# Nanobody recognition of an Enterobacterales regulatory protein

The target was a regulatory protein from Enterobacterales: MSNFSSILRDVGFINVAAATKRTVRQIYKWEKNNTLPRSDFTGETRFALSIARASCGKYSEDEVLQSAMLGRTIQKEL

Starting nanobody, numbered sequentially: QVQLQESGGGLVQPGGSLRLSCAASGFTFSSYNMSWVRQAPEKGLEWVSTILARRGSPYYKDSVKGRFTVSRDNAKNTLYLQMNSLKPEDAAQYYCARESPSPDDSGKLNLDLRGQGTQVTVSS

All structures and outcomes here were predicted computationally, and none was tested by experiment.

## Round 1: Arg55→Met, Pro58→Ser, Gly107→Asn

Arg55→Met and Pro58→Ser in CDR2, with Gly107→Asn in CDR3, greatly reduced predicted binding. Neutral methionine could not keep arginine's salt bridge to target Glu61. Asn107 lay against target Asn33, but its backbone no longer hydrogen-bonded to target Arg72. The starting design remained the current lead.

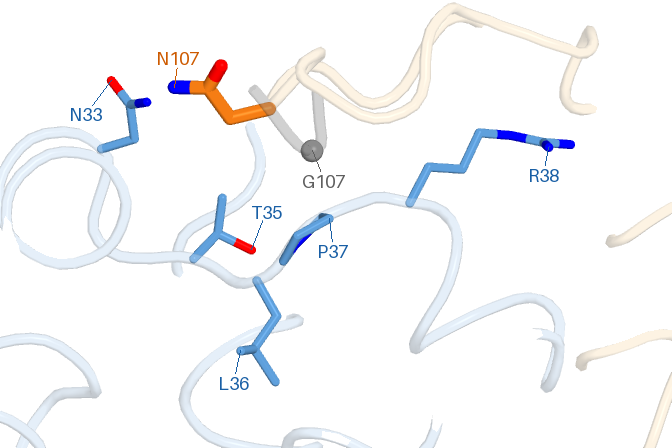
Gly107→Asn, with the old residue gray, the new one orange, and target residues including Asn33 and Arg38 blue. Only one of the repeated predictions is pictured each time, with dashes for its possible hydrogen bonds; the text counts only contacts that most of the models share.

## Round 2: Ser102→Tyr, Asn110→Leu

Predicted binding improved with Ser102→Tyr and Asn110→Leu in CDR3, and this variant became the current lead. Position 102 kept its backbone hydrogen bond to target Arg38, and position 110 still rested on target Gln75. Binder Glu99 lost its salt bridge to Arg38, so the contacts left the gain unexplained.

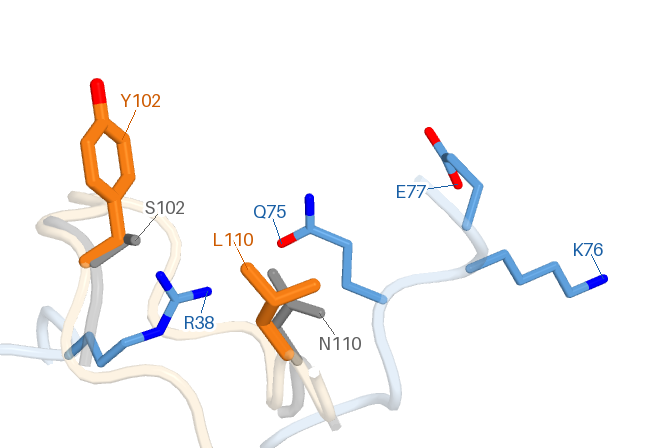
Asn110→Leu and Ser102→Tyr beside target Arg38 and Gln75.

## Round 3: Ser31→Thr, Pro103→Asp

Pairing Ser31→Thr in CDR1 with Pro103→Asp in CDR3 reduced predicted binding. Neither residue at 31 made lasting contact. Where proline had grazed target Arg38, aspartate hydrogen-bonded to the backbone of target Ser39, but it also approached target Glu44, which may have repelled it.

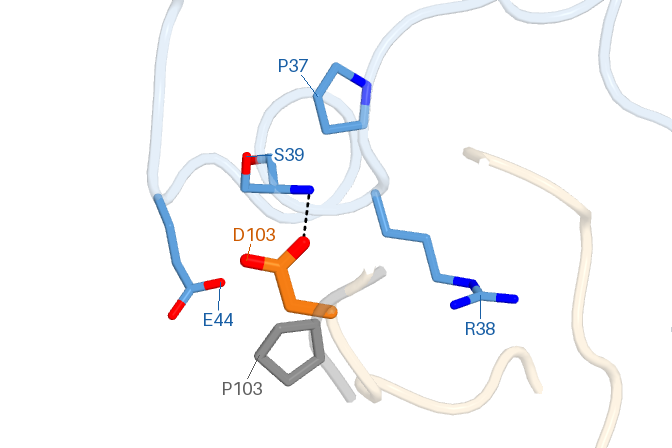
Pro103→Asp near target Arg38, Ser39 and Glu44.

## Round 4: Pro101→Glu, Lys108→Tyr

The CDR3 changes Pro101→Glu and Lys108→Tyr sharply reduced predicted binding. Glu101 lost proline's light contact with target Arg38 and Thr42. Tyr108 preserved the backbone hydrogen bonds to target Arg38 and Arg72 and added packing against target Thr73. These small differences did not account for the loss.

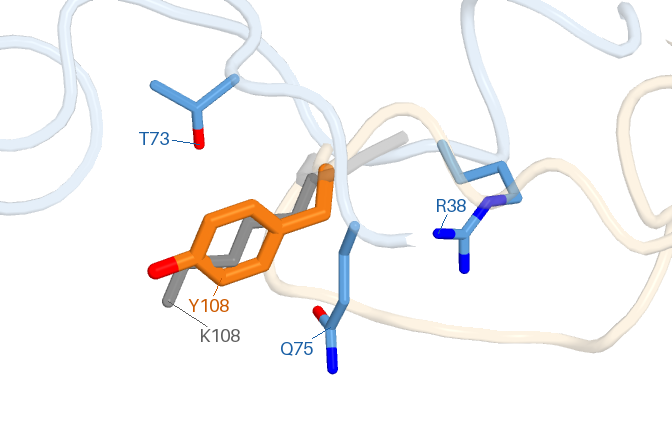
Lys108→Tyr with target Arg38, Thr73 and Gln75.

## Round 5: Asp105→Leu, Leu109→Gln

With Asp105→Leu and Leu109→Gln in CDR3, predicted binding was greatly reduced, and the nanobody could not be placed reliably. Leu109 had packed against target Arg72 and Ile74 while pairing its backbone with target Thr73 and Gln75. A polar amide may have suited that site poorly.

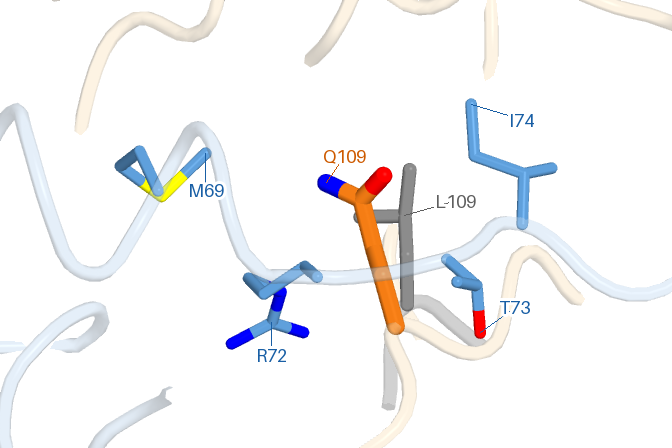
Leu109→Gln beside target Arg72 and Ile74.

## Round 6: Tyr102→Thr, Gly107→Tyr, Leu110→Glu

A large reduction in predicted binding followed Tyr102→Thr, Gly107→Tyr and Leu110→Glu. Tyr107 spread over a target patch including Trp30 and Pro37 but gave up glycine's backbone bond to Arg72. Thr102 lost the bond to target Arg38, and Glu110 left target Gln75. The added packing apparently could not compensate.

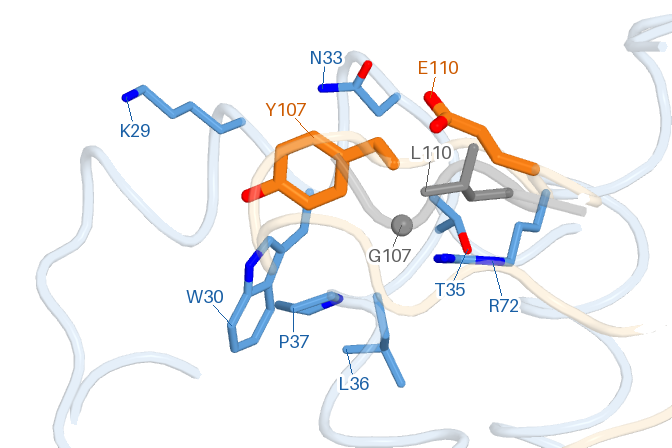
Gly107→Tyr and Leu110→Glu with target Trp30, Pro37 and Arg72.

## Round 7: Asn33→Leu, Pro103→Tyr, Leu111→Tyr

Asn33→Leu in CDR1, with Pro103→Tyr and Leu111→Tyr in CDR3, strongly reduced predicted binding. Leucine packed against target Phe41 but lacked the amide that had hydrogen-bonded to its backbone. Tyr103 and Tyr111 bonded to target Thr73 and Gln75, respectively, yet the nanobody shifted and lost backbone bonds to target Arg38.

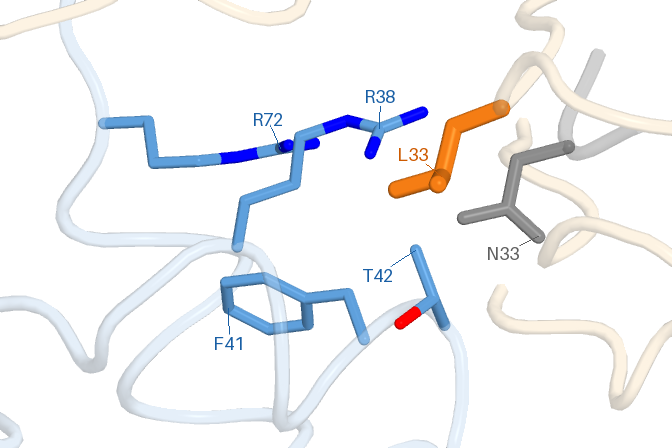
Binder Asn33→Leu near target Phe41 and Thr42.

## Round 8: Thr50→Met, Tyr59→Leu, Asp104→Lys

Predicted binding was reduced by Thr50→Met and Tyr59→Leu in CDR2 together with Asp104→Lys in CDR3. Both CDR2 positions still met target Met69, but Leu59 no longer reached target Leu65. The charge reversal at 104 removed its salt bridge to target Arg38. Either loss could have mattered.

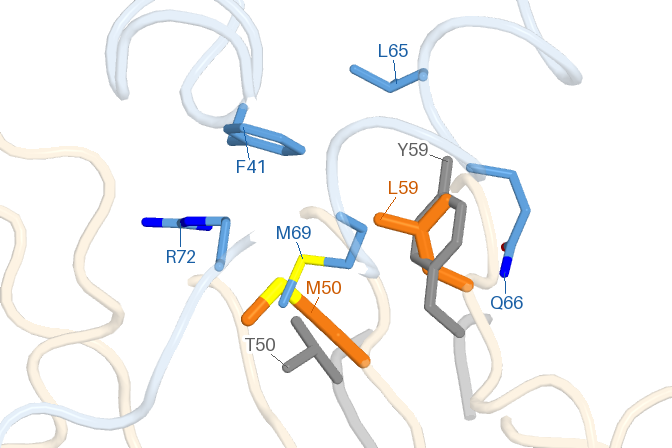
Tyr59→Leu and Thr50→Met beside target Leu65, Gln66 and Met69.

## Round 9: Leu52→Phe, Leu109→Phe

Leu52→Phe in CDR2 and Leu109→Phe greatly reduced predicted binding, leaving no dependable model of the complex. Leu52 had only skimmed target Phe41, Leu65 and Met69, whereas Leu109 had sat against target Arg72 and Ile74. Both stayed hydrophobic, so size or shape was a plausible obstacle.

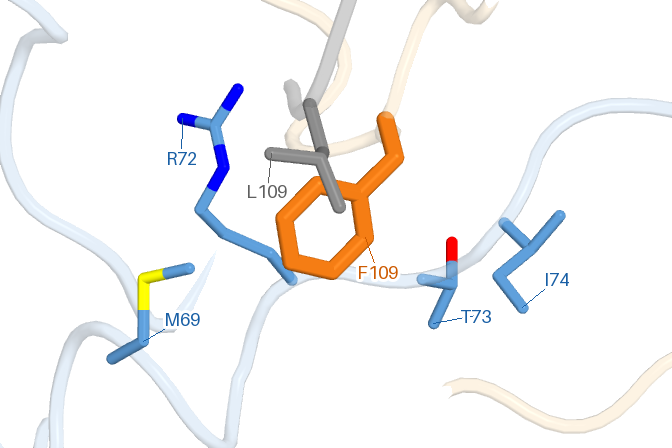
Leu109→Phe with target Met69, Arg72 and Ile74.

## Round 10: Tyr102→Trp, Leu109→Asn

Combining Tyr102→Trp with Leu109→Asn severely reduced predicted binding. The nanobody's placement was too uncertain to assign new contacts. Short, polar asparagine may have failed to replace leucine against target Ile74, although the bulkier tryptophan could also have contributed.

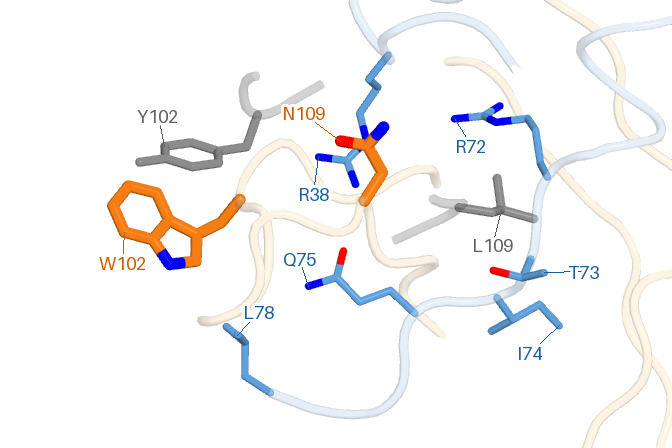
Leu109→Asn and Tyr102→Trp, laid onto the earlier design's pose, with target Arg38, Arg72 and Ile74.

## Round 11: Tyr59→Phe, Ser106→Phe, Leu110→Val

After Tyr59→Phe, Ser106→Phe and Leu110→Val, predicted binding was much reduced. Phe59 kept tyrosine's partners on the target helix, and Phe106 leaned on target Asn33, but the shorter Val110 lost target Gln75. The nanobody also moved, loosening CDR3's hold on target Arg38, which may have contributed.

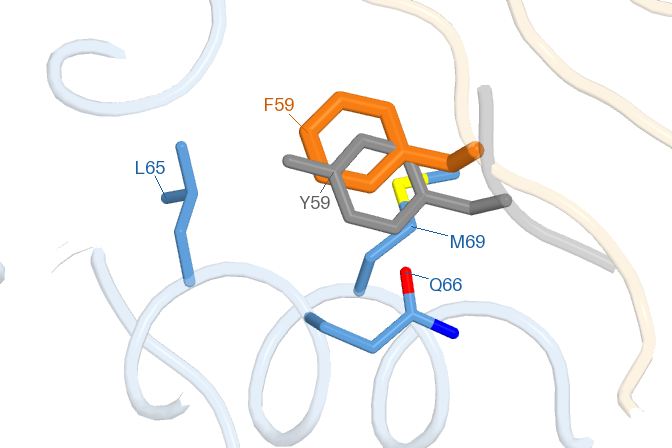
Tyr59→Phe beside target Leu65, Gln66 and Met69.

## Round 12: Tyr102→Gly, Leu110→Asn

Tyr102→Gly and the reversion Leu110→Asn reduced predicted binding. Gly102 retained the backbone bond to target Arg38, and Asn110 still touched target Gln75. Binder Lys108 lost its bond to Arg38 while Glu99 and Ser100 gained interactions with it, so the contacts offered no clear explanation.

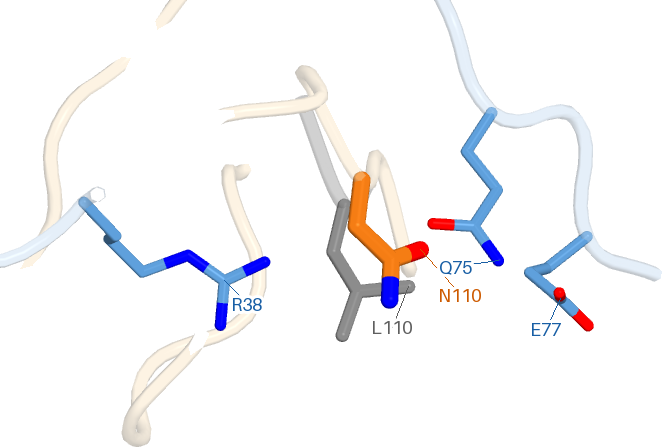
Leu110→Asn with target Arg38, Gln75 and Glu77.

## Round 13: Pro101→Glu, Pro103→Asp, Asp112→Val

The CDR3 changes Pro101→Glu, Pro103→Asp and Asp112→Val improved predicted binding and entered the current lead. Glu101, like proline, only brushed target Arg38, but Asp103 now packed against it. Val112 met target Glu77, where aspartate had made no lasting contact. Binder Tyr102 and Asp104 released their backbone bonds to Arg38 as Glu99 and Ser100 engaged it, and Ser100 also hydrogen-bonded to target Glu77.

Removing a negative charge may have let the loop approach Glu77. Both proline replacements had appeared in losing combinations, suggesting that context mattered, but no variant isolated Val112.

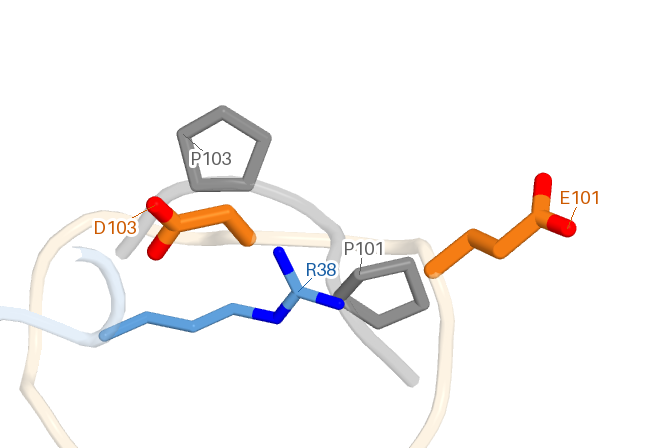
Pro101→Glu and Pro103→Asp at target Arg38, with the old binder laid onto the new pose.

## Round 14: Tyr59→Arg, Asp105→Leu, Leu109→Ile

Tyr59→Arg, Asp105→Leu and Leu109→Ile left predicted binding greatly reduced and the pose unresolved. In the current lead, Asp105 formed a salt bridge with target Lys29, which leucine could not reproduce. Arginine put charge where a ring had covered target Leu65 and Met69, and isoleucine altered the branching at 109. Any of these could have been costly.

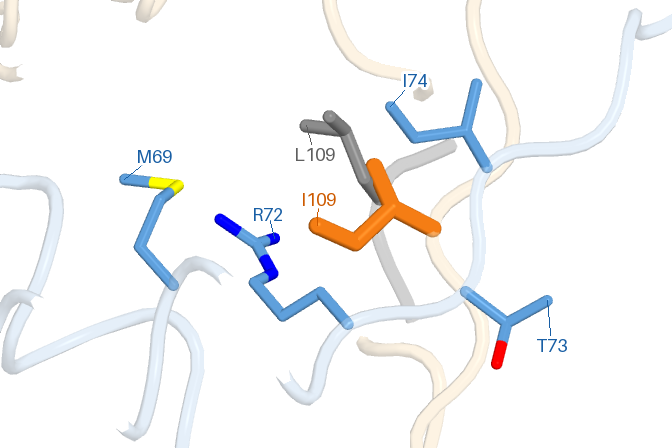
Leu109→Ile near target Arg72 and Ile74.

## Round 15: Arg54→Asn, Ser57→Gly

An improvement in predicted binding came with Arg54→Asn and Ser57→Gly in CDR2, and both joined the current lead. Asn54 gave up arginine's hydrogen bond to target Gly43, while position 57 stayed out of contact. Binder Arg55 gained a salt bridge and a hydrogen bond to target Asp40, and binder Leu113 reached target Lys76. A smaller neighbor or a more flexible loop may have helped Arg55 settle.

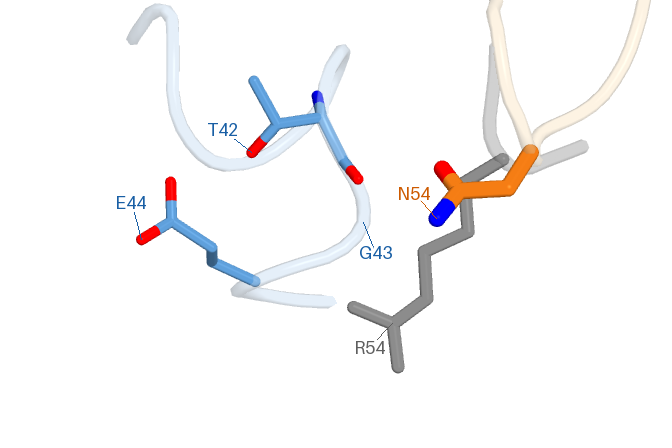
Arg54→Asn beside target Thr42, Gly43 and Glu44.

## Round 16: Asn33→Trp, Leu52→Tyr, Arg55→Leu

Predicted binding was sharply reduced by Asn33→Trp, Leu52→Tyr and Arg55→Leu, and no trustworthy pose emerged. Leucine could not maintain salt bridges to target Asp40 and Glu61. The aromatic rings may also have crowded target Phe41, whose backbone had bonded to binder Asn33.

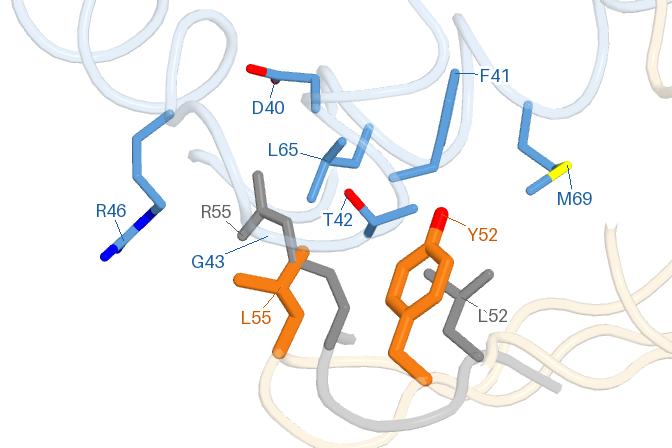
Arg55→Leu and Leu52→Tyr with target Asp40, Phe41 and Leu65.

## Round 17: Ser100→Glu, Asp103→Tyr

Ser100→Glu and Asp103→Tyr brought a large reduction in predicted binding. Glu100 lost serine's hydrogen bonds to target Arg38 and Glu77, perhaps because Glu77 repelled the new carboxylate. Tyr103 did not keep aspartate's packing against Arg38.

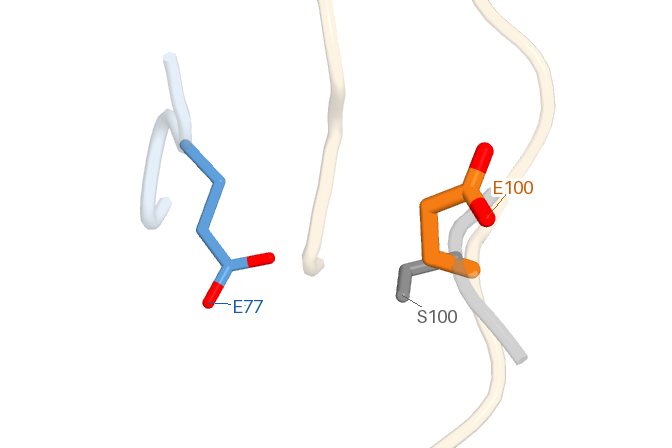
Ser100→Glu near target Glu77.

## Round 18: Tyr102→Ser, Asp103→Tyr, Leu110→Asn

Together, Tyr102→Ser, Asp103→Tyr and Leu110→Asn greatly reduced predicted binding. Position 102 remained in light contact, Tyr103 again lost target Arg38, and Asn110 only grazed target Gln75. Binder Asp105 also lost its backbone bond to target Lys29, suggesting a looser CDR3.

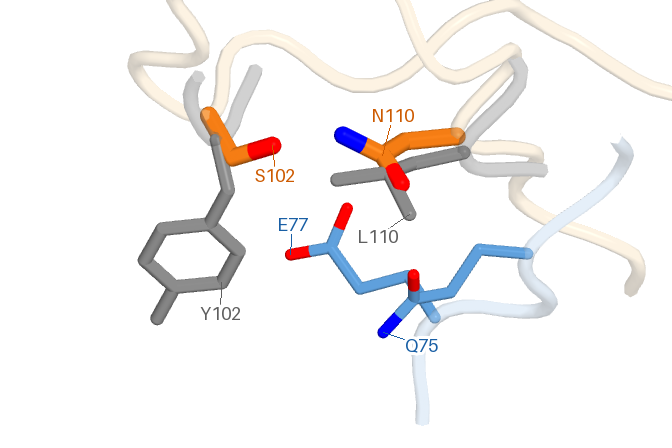
Leu110→Asn and Tyr102→Ser with target Gln75 and Glu77.

## The resulting design

The best design came from round 15 and carried Arg54→Asn, Ser57→Gly, Pro101→Glu, Ser102→Tyr, Pro103→Asp, Asn110→Leu and Asp112→Val. Its predicted binding was greatly improved over the start, and its interface was modelled with confidence.

Final sequence: QVQLQESGGGLVQPGGSLRLSCAASGFTFSSYNMSWVRQAPEKGLEWVSTILANRGGPYYKDSVKGRFTVSRDNAKNTLYLQMNSLKPEDAAQYYCARESEYDDDSGKLLLVLRGQGTQVTVSS

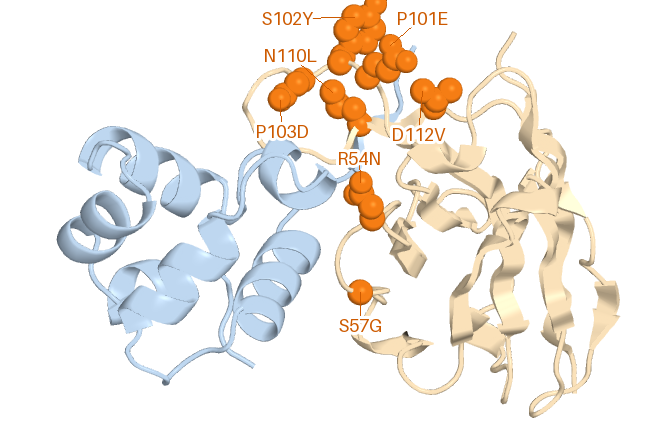
The final complex, with the target pale blue, the binder pale orange and side chains that differ from the start as orange spheres.

## What this target wants from a binder

The predictions favored a CDR3 that paired its backbone with target Thr73, Gln75 and Glu77 and offered aliphatic side chains at binder positions 109 to 113. Every variant replacing Leu109 lost a reliable pose, though each also carried other changes. Framework Leu45 and Trp47 helped cover target Ile74, while binder Thr50 and the ring of Tyr59 lay against the helix at target Met69.

They also favored complementary charges: binder Arg55 against target Asp40 and Glu61, binder Glu99 against target Arg38 and Arg72, and binder Asp105 against target Lys29. Small binder residues supplied hydrogen bonds, Asn33 to target Phe41, Ser100 to target Arg38 and Glu77, and Gly107 to target Arg72.

The predictions disfavored combinations that made binder positions 33, 55 or 105 hydrophobic, enlarged Gly107, or placed tyrosine at 103. New aromatic packing did not appear to repay the loss of existing hydrogen bonds and salt bridges.